# A helical minibinder on the loops of an N-acetyltransferase

The surface this binder covers is made mostly of loops, where prolines and aromatic rings lie among acidic side chains. It belongs to an N-acetyltransferase domain-containing protein from Pseudomonadota, and the 64-residue binder meets it with two helices.

Target sequence: MASVEIREETPLQDDVRALIAELNAFLEPLCPPEFRFCMTAEEMAEPNTTVFVARRNGVAIGCGALLRHDAELAEVKRMYVRATEQGRGVGGAILERIVARAEEEGIAILKLETGDQQPAACKIYERAGFRLCPAFADYPESPYSVFYEKPLARSVAA

Starting binder: SGERLRRLSRIFERLLGEMIAFISKEAEKAGGDLEKIRELAERFETFLELQKLRFERVIEREKR

Predicted structure:
Amino acid sequence: MASVEIREETPLQDDVRALIAELNAFLEPLCPPEFRFCMTAEEMAEPNTTVFVARRNGVAIGCGALLRHDAELAEVKRMYVRATEQGRGVGGAILERIVARAEEEGIAILKLETGDQQPAACKIYERAGFRLCPAFADYPESPYSVFYEKPLARSVAA
Amino acid sequence: SGERLRRLSRIFERLLGEMIAFISKEAEKAGGDLEKIRELAERFETFLELQKLRFERVIEREKR
Repeated sequence: MASVEIREETPLQDDVRALIAELNAFLEPLCPPEFRFCMTAEEMAEPNTTVFVARRNGVAIGCGALLRHDAELAEVKRMYVRATEQGRGVGGAILERIVARAEEEGIAILKLETGDQQPAACKIYERAGFRLCPAFADYPESPYSVFYEKPLARSVAA
Repeated sequence: SGERLRRLSRIFERLLGEMIAFISKEAEKAGGDLEKIRELAERFETFLELQKLRFERVIEREKR
């Protein structure tokens, strides 16, 4: 695990934009455009979103984002690890940072939408304690989407 | 709050523009093939129905 660092960064950098473009290209054959719910880098830069970037020796190799819907609900968005770095725990590490940040903020539940043809991603989420759930927030039901949720540790007063 | 509706409206505007560009490009490729044009119209209708459902979900949440 040495040399992989995960930090909060603006998505408005050329190398982070390239990761987002790689993710978009990977998803293109898997989901028709009318069923896509992708965020742009500009949308990821809005105040309700925190972006985490994983770097190996300064090189961006993966990312993920925490999108806050309200005080209780947040969403994991734009999870991606470059193909050459997959299977090495990077995706799980990014997800751990997102979960930790949501817990620090007192978020009650973390949810996500992912493609139904992404079994490796689903295993990462399931290992992290996410479970299947219905469509949430503004998401319509879709044959191309699977939804997961993870209730988080509660603060005392909640 | 109104923020959820305003955000969804901005996202819709972007997605609509992208969908129009996609449909226009595919229509040019179809070269007058009427069945392909009909299929593209149906896909655009599906896109709009999905966006309508998204707005309905946000509107219902605002009423609570």

Every verdict on binding comes from a computed assessment of a modelled interface, so neither structures nor outcomes are measured. Each mutant is made from, and compared with, the current lead, initially the starting binder.

## L50F

Binder L50, on helix 2, rests against target F35 and P140. What happens when it becomes an aromatic ring?

Prediction: The mutant is a far poorer predicted binder. It has no reliable docked position, so contacts cannot explain the loss. This starting interface may not accommodate the extra bulk.

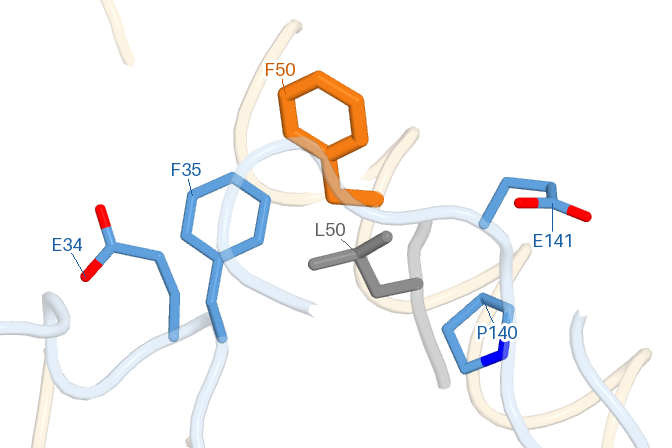
L50F overlaid on the lead's pose near target F35 and P140, with the old side chain gray, the new one orange and target residues blue. In every panel, a dashed line is a polar contact in that particular model; a bond that most other predictions lack is treated as absent in the text.

## L50Y

Tyrosine brings both a ring and a hydroxyl. How does it compare with binder L50 against target F35 and P140?

Prediction: This substitution is expected to hurt greatly. The binder's placement is again uncertain, perhaps because of the bulk, the polar tip or both.

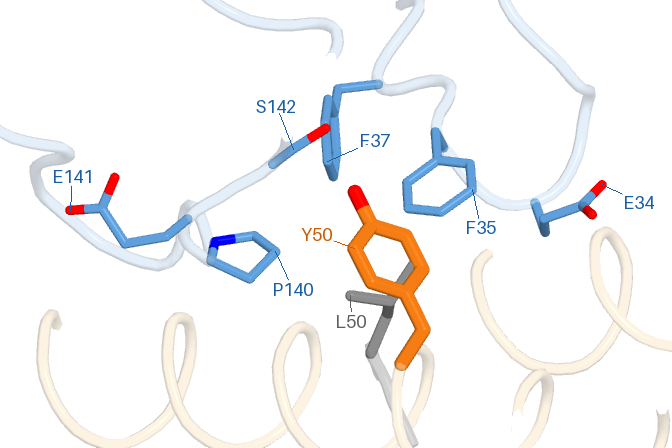
L50Y overlaid on the lead's pose, beside target F35, F37 and P140.

## R7F

On helix 1, binder R7 only grazes target E46, N48 and L67. What does phenylalanine do at such a lightly engaged position?

Prediction: It makes a much poorer predicted binder, with no dependable pose. Even without close contact, a positive charge near target E46 may matter.

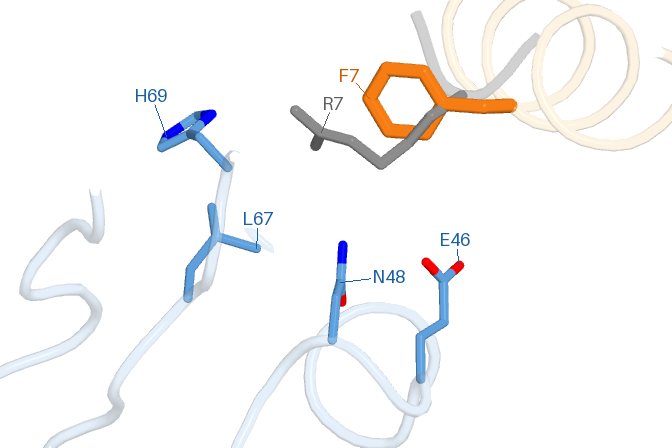
R7F placed on the lead's pose, with target E46, N48 and L67.

## R57F

Binder R57, on helix 2, hydrogen-bonds to the backbone of target A135, A137 and Y139 and leans on D138. How does phenylalanine fare here?

Prediction: The change is expected to hurt badly, and the model cannot place the binder with confidence. Phenylalanine's side chain cannot donate hydrogen bonds, which probably costs the grip on this loop.

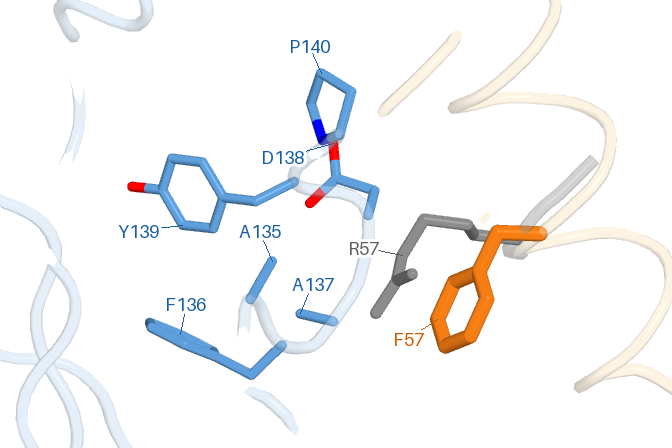
R57F overlaid on the lead's pose, along target A135 through P140.

## R14N

Binder R14, on helix 1, hydrogen-bonds to the target's C38 backbone, lies against T40 and E43, and forms a salt bridge with E43. What follows from using asparagine?

Prediction: R14N is a far poorer predicted binder, and no trustworthy complex emerges. Asparagine is polar, but likely too short to reach these partners, and it has no charge.

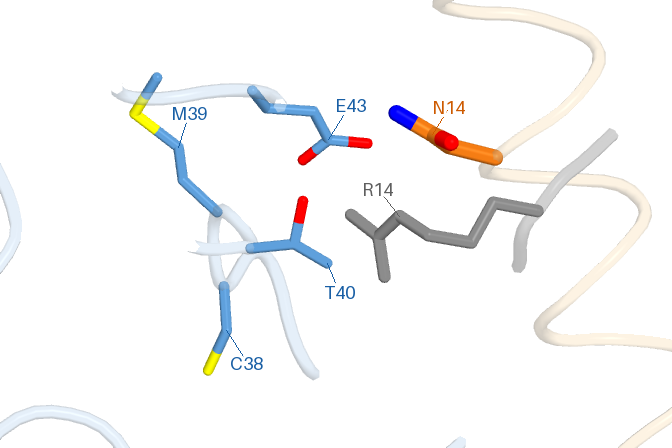
R14N set on the lead's pose, near target C38, T40 and E43.

## R4M

Near the start of helix 1, binder R4 forms a salt bridge with target D70. What if the side chain stays long but turns neutral?

Prediction: Methionine is expected to hurt severely. The docking becomes uncertain, suggesting that the charge pair helps hold this end of the helix.

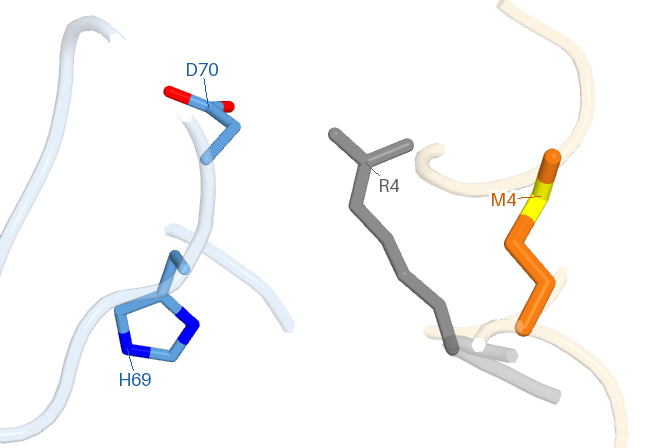
R4M overlaid on the lead's pose, beside target H69 and D70.

## F22L

Binder F22, on helix 1, sits against target P33. How does leucine, also hydrophobic, compare?

Prediction: The result is a much poorer predicted binder without a reliable pose. Aromatic faces often stack well on proline, and leucine may be unable to reproduce that fit.

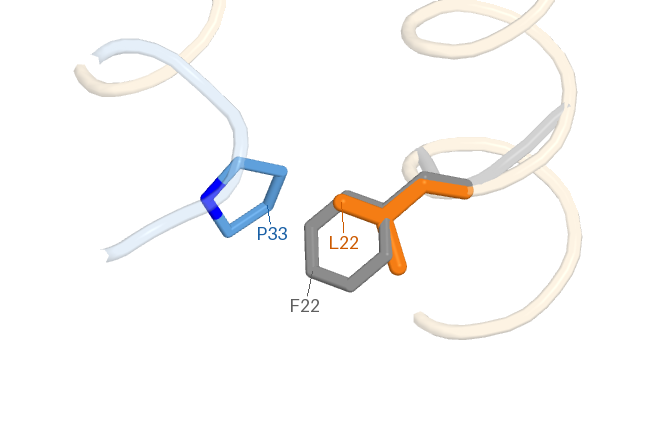
F22L placed on the lead's pose, next to target P33.

## M19Q

Binder M19, on helix 1, touches target E34. What does a polar side chain of similar length change?

Prediction: Expected binding is about the same, and the current lead keeps methionine. Q19 still touches E34, so this contact seems tolerant of polarity. Elsewhere, binder R7 gains a salt bridge to target E46, without evident net benefit.

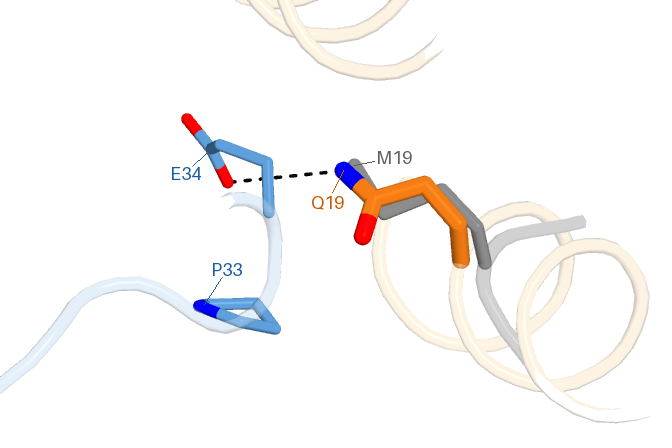
M19Q with target P33 and E34.

## L8Y

Binder L8, on helix 1, makes only glancing contact with target D138. What comes of extending it to tyrosine?

Prediction: L8Y is expected to hurt greatly. With no credible placement, contacts offer no explanation, though the larger ring might disturb the packing of the binder's own helices.

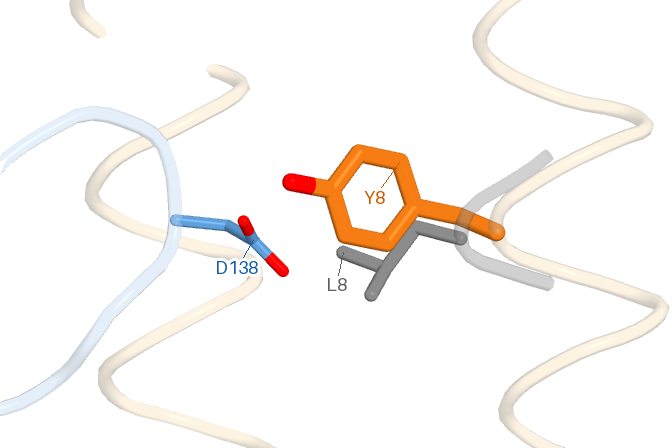
L8Y overlaid on the lead's pose, near target D138.

## I11K

Binder I11, on helix 1, just brushes target E43. How does lysine fare beside this acid?

Prediction: The mutant is a poorer predicted binder. K11 skims target F37, C38, M39 and E43 but forms no salt bridge. A nearby opposite charge apparently does not make up for losing isoleucine.

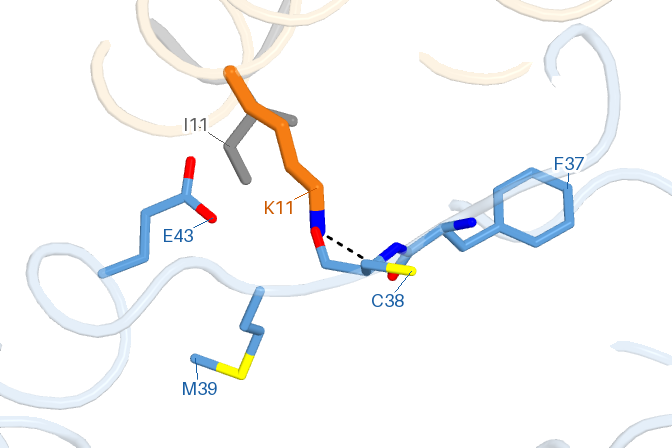
I11K among target F37, C38, M39 and E43.

## L15R

Binder L15, on helix 1, has no consistent contact with the target. What does arginine do from there?

Prediction: L15R is a better predicted binder and becomes the current lead. R15 hydrogen-bonds to the backbone of target P33. Its length probably lets it add an anchor without giving up an existing one.

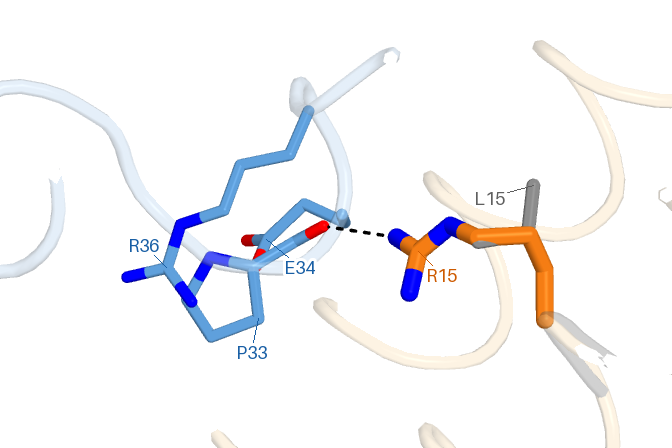
L15R with target P33, E34 and R36.

## R43K

The current lead now carries R15. On its helix 2, R43 lies against target E34 and forms a salt bridge with it. Does it matter which basic residue sits here?

Prediction: Lysine is expected neither to help nor to hurt, so R43 stays. K43 keeps both interactions, and binder T46 gains contact with E34. Either positive side chain appears adequate.

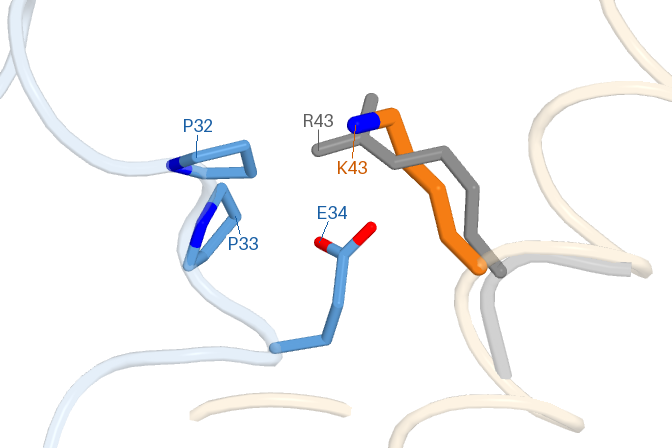
R43K beside target P32, P33 and E34.

## L50F in the L15R background

Binder L50 still rests on target F35 and P140. What does phenylalanine do in this background?

Prediction: This time it is expected to help, and L15R/L50F becomes the current lead. F50 keeps both contacts and adds target F37 and S142. Only L15R distinguishes this mutant from the earlier L50F, so the effect depends on context. Perhaps R15 steadies the complex enough for the ring to settle in.

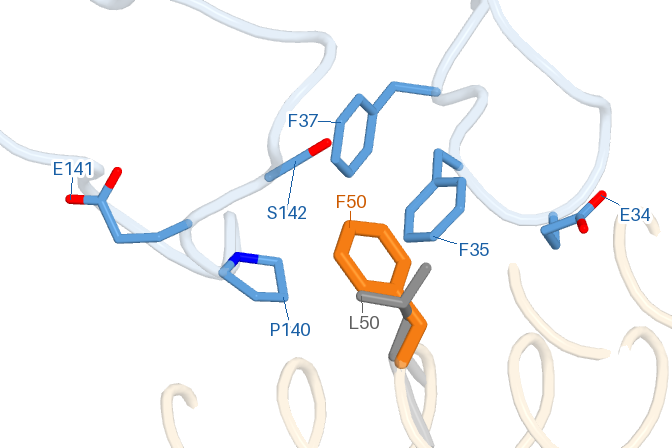
L50F with target F35, F37, P140 and S142.

## R14K

Binder R14 engages the target's C38 backbone, T40 and E43. What happens when lysine preserves its charge?

Prediction: A poorer predicted binder results. K14 retains only the T40 contact, and the salt bridge from binder R7 to target E46 also disappears. Taken with R14N, this suggests that arginine's long reach and branched tip are needed to hold backbone and acid together.

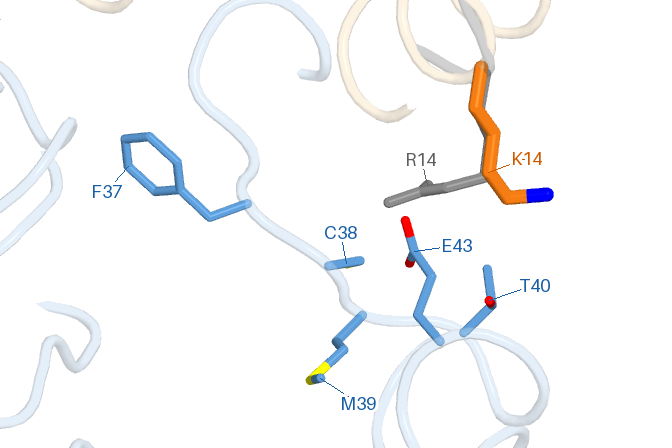
R14K near target C38, T40 and E43.

## F50Y

Binder F50 nestles against target F35, F37, P140 and S142. What difference does one added hydroxyl make?

Prediction: It is expected to hurt greatly. Y50 loses F37 while keeping the other contacts. The hydroxyl may fit badly in this largely nonpolar patch, which would also agree with L50Y.

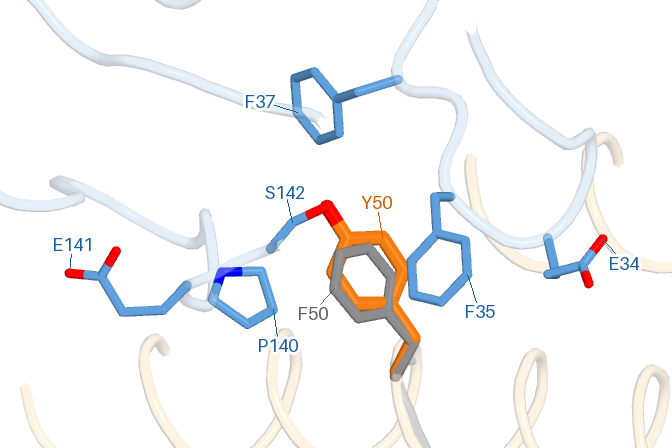
F50Y among target F35, F37, P140 and S142.

## R54L

Binder R54, on helix 2, contacts target F37, D138 and P140, forming a salt bridge with D138. How does leucine fare among these mixed neighbors?

Prediction: R54L is a far poorer predicted binder. L54 touches only P140. Binder R61 gains a salt bridge to target D138, but binder R4 and R10 lose theirs to D70 and E46, and R15 loses its hydrogen bond to P33. Such scattered losses suggest that R54 helps position the whole binder.

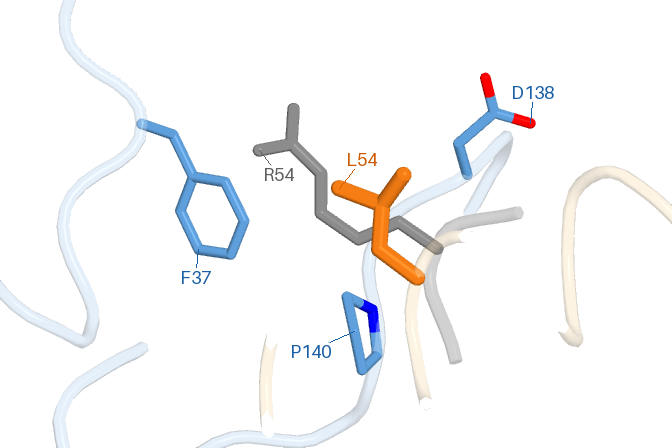
R54L with target F37, D138 and P140.

## L15R/L50F and what the target wants

The best design is L15R/L50F, a far better predicted binder than the start, with a confidently modelled interface.

Final binder: SGERLRRLSRIFERRLGEMIAFISKEAEKAGGDLEKIRELAERFETFLEFQKLRFERVIEREKR

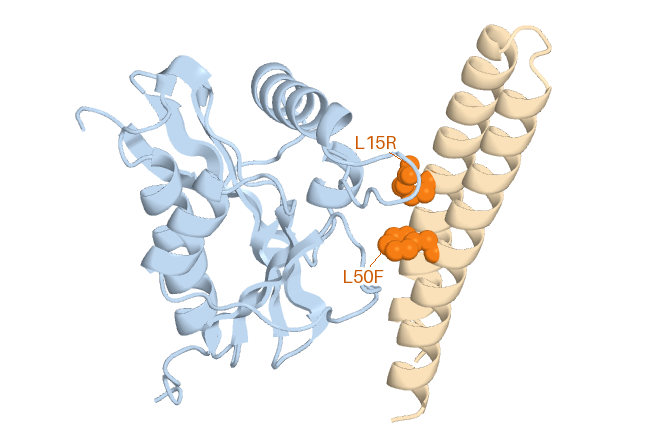
The whole final complex, with the target pale blue, the binder pale orange and the L15R/L50F side chains as orange spheres.

The predictions favor arginines facing the target's acids: binder R4 and R61 at D70, R7 and R10 at E46, R14 at E43, and R54 at D138. They also favor arginine where loop backbone is within reach. In the final model, binder R14 bonds to target C38, R15 to P33 and R36, and R57 to A135, A137 and Y139. The roles of R10 and R61 rest on contacts alone, since neither is substituted.

Against the target's rings, the predictions favor phenylalanine: binder F22 on P33 and, once R15 is present, binder F50 on F35, F37 and P140. There is some freedom beside target E34, where binder position 19 accepts methionine or glutamine and position 43 accepts arginine or lysine.

They disfavor the neutral replacements tried at binder R4, R7, R14, R54 and R57, along with lysine at 11 or 14, leucine at 22, and tyrosine at 8 or 50. Each preference belongs to the background in which it is tested, so a rejected substitution can deserve another look once the interface changes.